# Side-chain swaps in a nanobody against a CARDB domain-containing protein

The target is a CARDB domain-containing protein from *Haloprofundus*, possibly a single domain of it. The site spans several strands and loops and mixes charged with nonpolar side chains.

Target sequence: MGSVVLENSDSSTHELSVVVKRYGEVIHEENHVLEAGSSEQVPLREPGSYSVTVALDGETVAKRESLTRTDKCREWRLSFGVSSDGELKKSRGVACLQ

Starting nanobody: QVQLVESGGGLVQAGGSLRLSCAASGRTFNIYAMGWFRQAPGKEREFVAVVIVSDGSTDYAHSVKGRFTISRDNAKNTVYLQMNSLKPEDTAVYYCAVDLIIDEDDPDTYWGQGTQVTVSS

Structure prediction before any mutation:
């Protein structure tokens, strides 16, 4: 029910290096190549406290931390995007849909 | 949007107890979870405890389970962390945090400024 959402609203392809930790333990560490206008998701299947770090093309870094996601939330999303100006931003997501 | 004010930190000997408080103000009706993280020097910030506003359920990091108790006063939007049987390894800056229920806006965890807890041997 949870996910990390990666979006590319720029006209160029970008590589996003994504590290996801749950309770401080790395559960995902991969590079994601996103073509112009594309998006990808990394599913987060278990409840808990998450930390997500995203680096754009190896340099610009953004981070989101979730205090918790429990089975009381039907949906939550941690979102990152590359803007049309080519900048990495934390984009709109869902903290907890009940 | 949400402001968090922490208190209760200090210096305590190993085996002692301390109670942290965090009061939330501002746009607080959308809070779904309140809790604590901590950060020791040279380490990443780590989860400590959380309470879910709707039903009072709790969760704890393994390293503090059985020693720390989180509780909440919903009338005051205040969360507490009772820390018993303290160890030098509990030395850290403790941060209060809240997660909001946000239907359409950017989900953020809001953070307090932190309060120092030092446990001496």
């Amino acid at each position: 029910m949870g996910s990390v959402v990666l979006e590319n609203s720029d006209s160029s392809t970008h590589e996003l290096s994504v590290v996801v930790k749950r309770y401080g333990e790395v559960i995902h560490e991969e590079n994601h190549v996103l073509e112009a206008g594309s998006s990808e998701q990394v599913p987060l299947r278990e409840p808990g406290s998450y930390s997500v770090t995203v680096a754009l093309d190896g340099e610009t870094v953004a981070k989101r931390e979730s205090l918790t996601r429990t089975d009381k939330c039907r949906e939550w999303r941690l979102s990152f995007g590359v803007s049309s100006d080519g900048e990495l931003k934390k984009s709109r997501g869902v903290a907890c849909l009940q | 949007q949400v402001q968090l004010v922490e208190s209760g930190g200090g210096l305590v000997q190993a085996g002692g107890s301390l109670r942290l408080s965090c009061a939330a103000s501002g746009r607080t009706f959308n809070i779904y979870a309140m809790g604590w993280f901590r950060q020791a020097p040279g380490k990443e910030r780590e989860f400590v405890a959380v309470v879910i506003v709707s039903d009072g359920s709790t969760d704890y990091a393994h390293s503090v389970k059985g020693r720390f108790t989180i509780s909440r006063d919903n009338a005051k939007n205040t969360v507490y962390l009772q820390m018993n049987s303290l160890k030098p390894e509990d030395t850290a800056v403790y941060y209060c945090a809240v997660d909001l229920i946000i239907d359409e806006d950017d989900p953020d965890t809001y953070w307090g400024q932190g309060t120092q807890v030092t446990v001496s041997s």

Every structure and effect on binding described here is computed rather than measured. Each step alters the binder and is compared with the baseline, the best design so far.

## Step 1: A97W+D99Y

Carrying A97W+D99Y, the binder is predicted to be greatly impaired relative to the starting design. In CDR3, A97 grazes target L67, while D99 rests against that leucine and hydrogen-bonds to its backbone. The variant cannot be placed reliably, so its contacts are unknown. Tyrosine may fit poorly where a short polar group meets the target backbone.

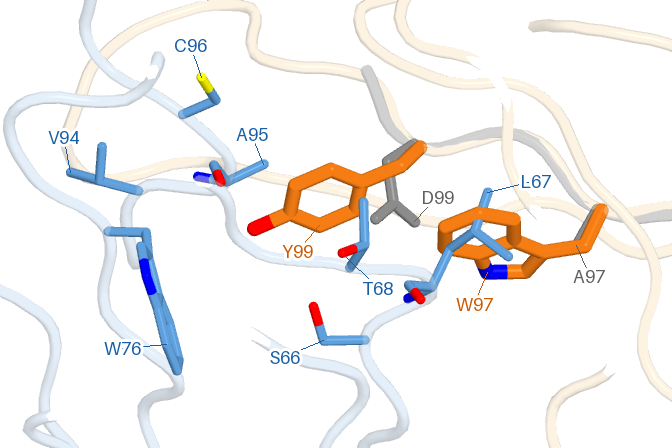
D99Y+A97W overlaid on the baseline pose, with old side chains gray, new ones orange and target residues, including S66, L67 and T68, blue. Dashes in these pictures mark polar contacts in a single prediction; the discussion ignores those that don't recur across predictions.

## Step 2: V50S+P107N

The predicted affinity of V50S+P107N comes out ahead, making this the baseline. In CDR2, serine gives up most of valine's packing against target L67 and T68. In CDR3, proline's packing along target G93 to A95 gives way to backbone hydrogen bonds with G93 and V94. Unlike proline, asparagine has a backbone NH to donate, which may help, although the pose also shifts and neither swap is tested alone.

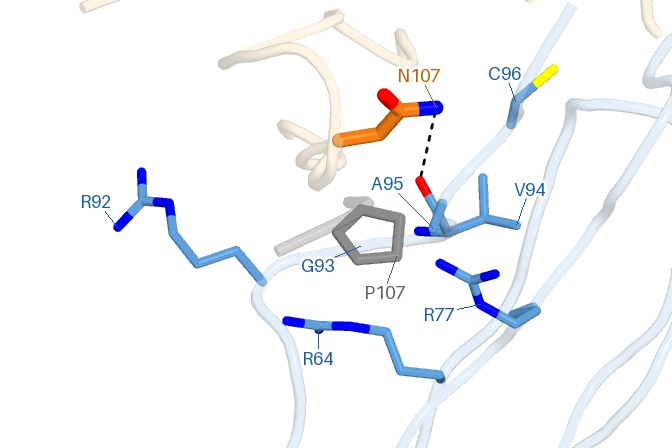
P107N beside target G93, V94 and A95.

## Step 3: A33Y+D59G

Given A33Y+D59G, the binder is expected to bind far worse. A33 in CDR1 lies against target L67, while D59 in CDR2 hydrogen-bonds to target Y23 and touches R69. No dependable pose emerges. Glycine cannot supply aspartate's side-chain contacts, which is one possible cause.

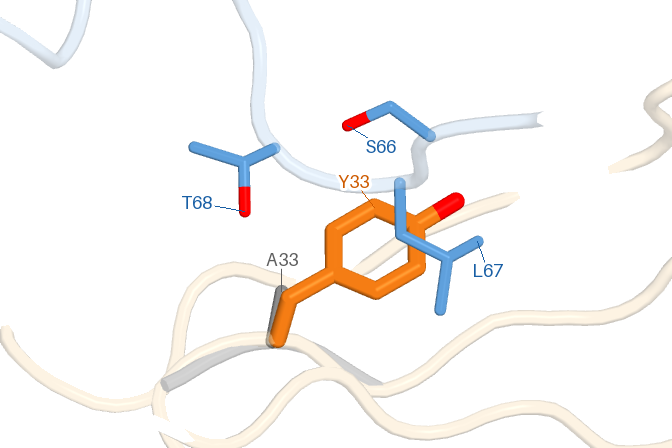
A33Y overlaid on the baseline pose, near target S66, L67 and T68.

## Step 4: G35F+D108R

With G35F+D108R, modelled binding is severely impaired. G35 in CDR1 sits at the edge of target L67, and D108 in CDR3 forms a salt bridge with target R92. The variant's placement is uncertain, but phenylalanine could crowd the leucine, and arginine could repel the former salt-bridge partner.

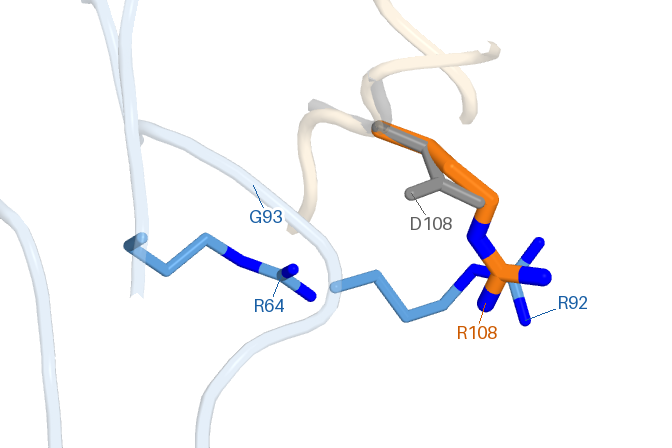
D108R overlaid on the baseline pose, near target R64 and R92.

## Step 5: S57L+D99R

The computed affinity of S57L+D99R falls far behind the baseline. S57 in CDR2 hydrogen-bonds to target K72, and D99 now accepts hydrogen bonds at target L67 and T68. Neither new side chain is a comparable acceptor, which may matter, though no reliable pose is available to check.

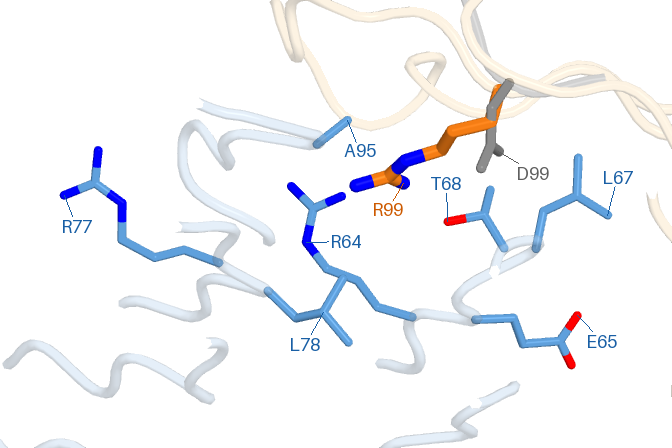
D99R near target L67 and T68.

## Step 6: M34I+D59E

If given M34I+D59E, the binder is expected to bind worse. Position 34 in CDR1 only brushes target L67, before and after. E59 keeps the hydrogen bond to target Y23 but no longer nestles against Y23 and R69. The pose shifts, costing binder D99 a hydrogen bond to target T68, and binder N107 its bond to target V94. Aspartate's shorter reach may suit this spot.

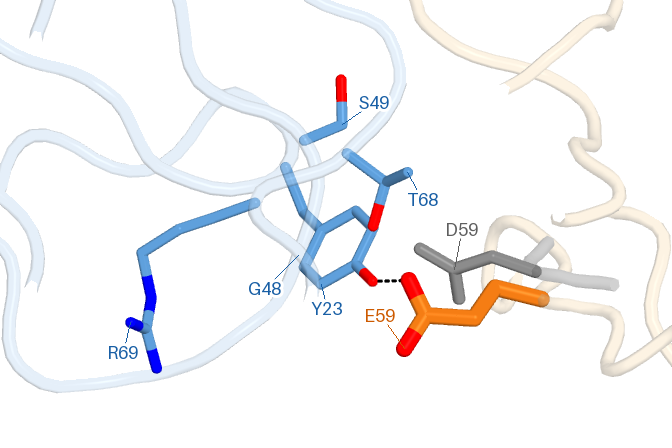
D59E beside target Y23 and R69.

## Step 7: I102P+D108K

Carrying I102P+D108K in CDR3, the binder is predicted to be much impaired. Position 102 trades a glancing contact with target R92 for one with V94. K108 loses the salt bridge to target R92 and finds no stable partner, while binder N107 loses its bond to target V94 as the pose moves. Charge reversal is again a plausible cause, though proline may also distort the loop.

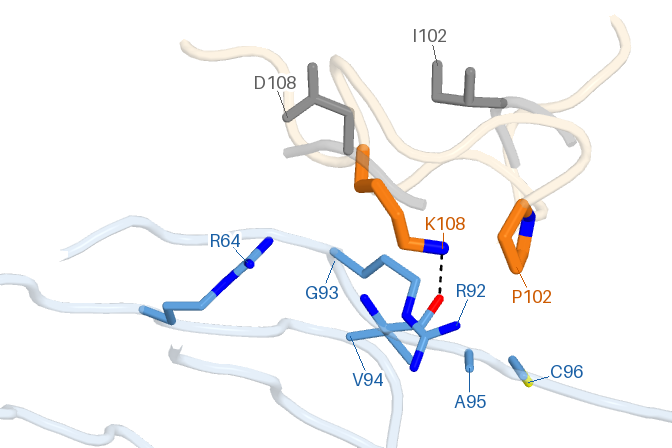
D108K+I102P near target R64, R92 and V94.

## Step 8: N107A+D108E

The predicted affinity of N107A+D108E comes out behind. A107 lacks the backbone bonds to target G93 and V94, and E108 keeps its charge but loses the salt bridge to target R92. A backbone NH and a negative charge seem insufficient without suitable geometry.

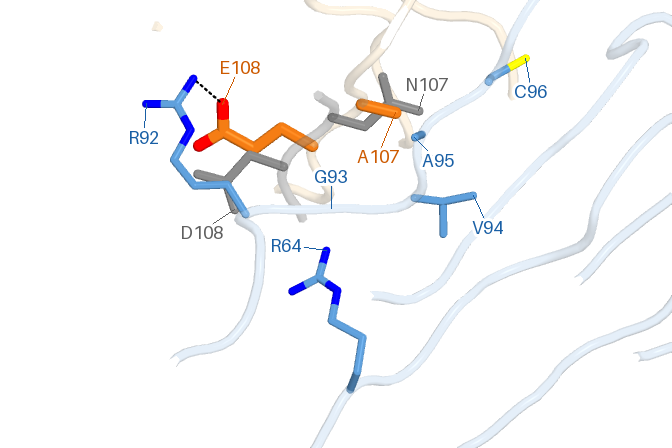
N107A+D108E beside target R92, G93 and V94.

## Step 9: I52V+A97R

Given I52V+A97R, the binder is expected to bind about as well as the baseline, which stays in place. In CDR2, valine leans on target K72 as isoleucine does. R97 retains contact with target L67 and adds a hydrogen bond to the target E65 backbone, but binder D99 loses its bonds to target L67 and T68. The gains and losses may cancel.

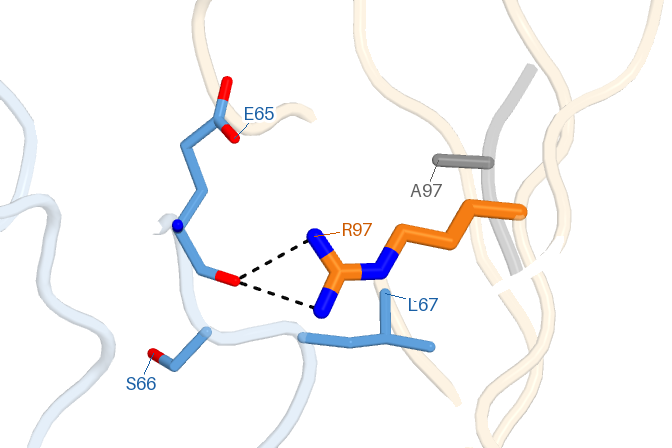
A97R beside target E65, S66 and L67.

## Step 10: S50M+D108E

With S50M+D108E, computed binding is heavily impaired. S50 just reaches target L67, and D108 pairs with target R92. The variant has no trustworthy pose. Glutamate may again forfeit the salt bridge, while methionine's contribution cannot be separated.

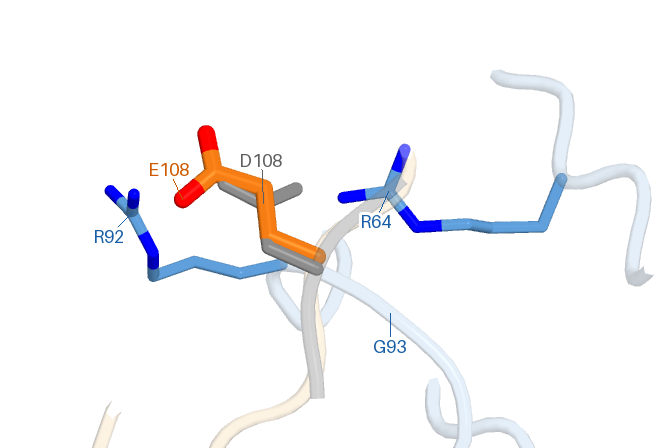
D108E overlaid on the baseline pose, near target R64 and R92.

## Step 11: S50E+D55T

The modelled affinity of S50E+D55T trails the baseline by a wide margin. Threonine cannot maintain the salt bridge from D55 in CDR2 to target K72, and E50 would put a charge near the nonpolar target L67. Either could hurt, but the new contacts remain unresolved.

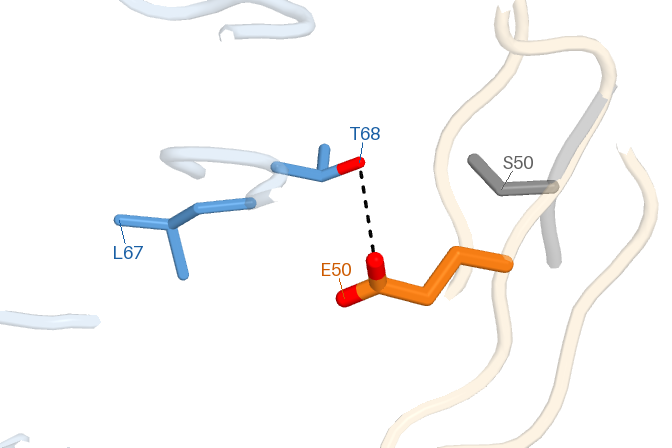
S50E near target L67 and T68.

## Step 12: D59S+T109R

If given D59S+T109R, the binder is expected to bind much worse. D59 engages target Y23 and R69, whereas T109 in CDR3 only skims target E65. No clear pose results. Serine may be too small to replace aspartate, and lacks its charge, though arginine could also contribute.

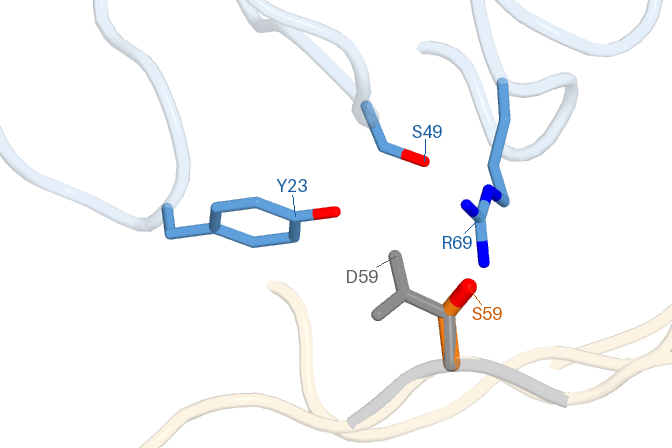
D59S overlaid on the baseline pose, near target Y23, S49 and R69.

## Step 13: D55E+D106I

Carrying D55E+D106I, the binder is predicted to be greatly improved and becomes the baseline. E55 preserves the salt bridge to target K72 and also lies against that lysine. In CDR3, D106 scarcely meets the target, whereas I106 settles against target R92, G93 and A95. Both swaps add hydrocarbon surface, so closer packing may explain the gain.

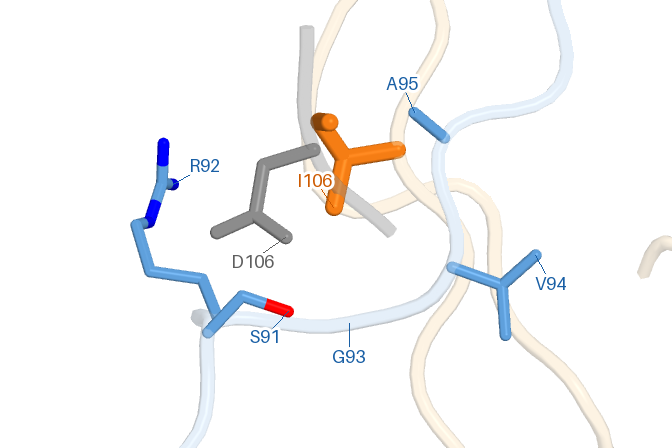
D106I beside target R92, G93 and A95.

## Step 14: Y32H+S57R

The predicted affinity of Y32H+S57R comes out far behind. In CDR1, histidine loosens tyrosine's contact with target T68. R57 replaces light contacts at target R69 and K72 with a salt bridge to target D71, but binder D108 loses the bridge it now makes to target R64. These changes do not clearly explain so large a drop.

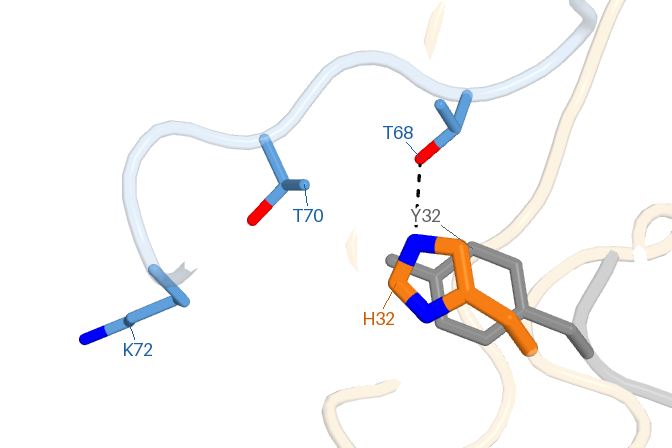
Y32H near target T68, T70 and K72.

## Step 15: Y32I+A33Y

Given Y32I+A33Y, the binder is predicted to bind better, and both swaps join the baseline. I32 makes little contact with target T68. However, where A33 meets only target L67, Y33 stretches across L67, T68 and R69 and hydrogen-bonds to the R69 backbone. This plausibly outweighs the loss of the salt bridge from binder E44 to target K21. It also points to D59G as the trouble in step 3, although the surrounding sequence differs.

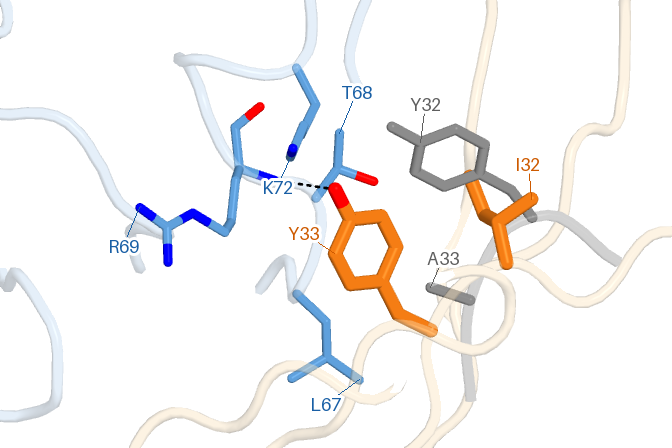
A33Y+Y32I beside target L67, T68 and R69.

## Step 16: Y33A+I102P

With Y33A+I102P, modelled binding is sharply impaired. Alanine retains only the contact with target L67, and P102 remains marginal to the interface. The pose shifts, breaking salt bridges from binder E44, D59 and D103 to target K63, R69 and R92, respectively. This fits a useful role for tyrosine, but proline, also present in step 7, may share responsibility.

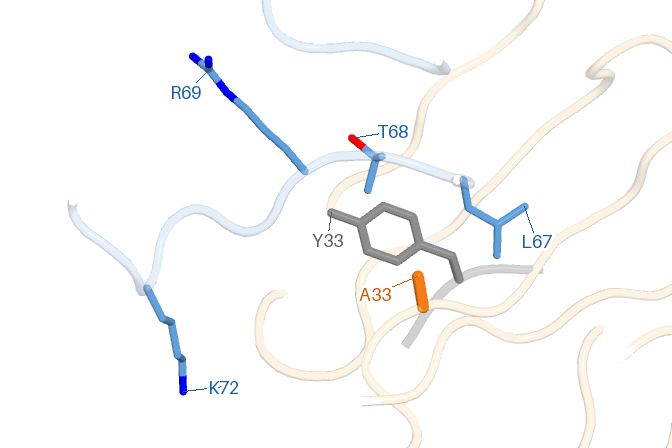
Y33A near target L67, T68 and R69.

## The final design and what this target wants

The best design comes from step 15 and carries Y32I+A33Y+V50S+D55E+D106I+P107N. It is predicted to bind far better than the starting nanobody, with a confidently modelled interface.

Final sequence: QVQLVESGGGLVQAGGSLRLSCAASGRTFNIIYMGWFRQAPGKEREFVASVIVSEGSTDYAHSVKGRFTISRDNAKNTVYLQMNSLKPEDTAVYYCAVDLIIDEDINDTYWGQGTQVTVSS

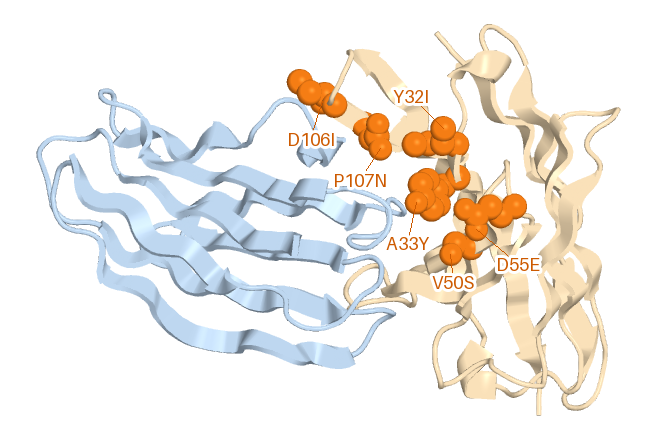
The final complex, with the target pale blue, the binder pale orange and side chains that differ from the start as orange spheres.

The predictions favor aromatic packing around target L67, supplied by binder Y33 and framework F37 and F47, with D99 hydrogen-bonding to the target backbone there. Framework R45 and W111 engage target E65. Along target R92 to A95, the predictions favor a nonpolar side chain at binder position 106 and, at 107, an asparagine that pairs backbone to backbone.

They also favor meeting the target's basic residues with acids: binder E44 with target K63, E55 with K72, D59 with R69, D103 with R92 and D108 with R64. Glutamate is accommodated at 55, whereas aspartate is preferred at 59 and 108.

Because the swaps come in pairs, individual assignments remain inferences. With that caution, the predictions argue against replacing binder D59, D99 or D108, placing proline at 102, or putting long side chains at 50 or 57.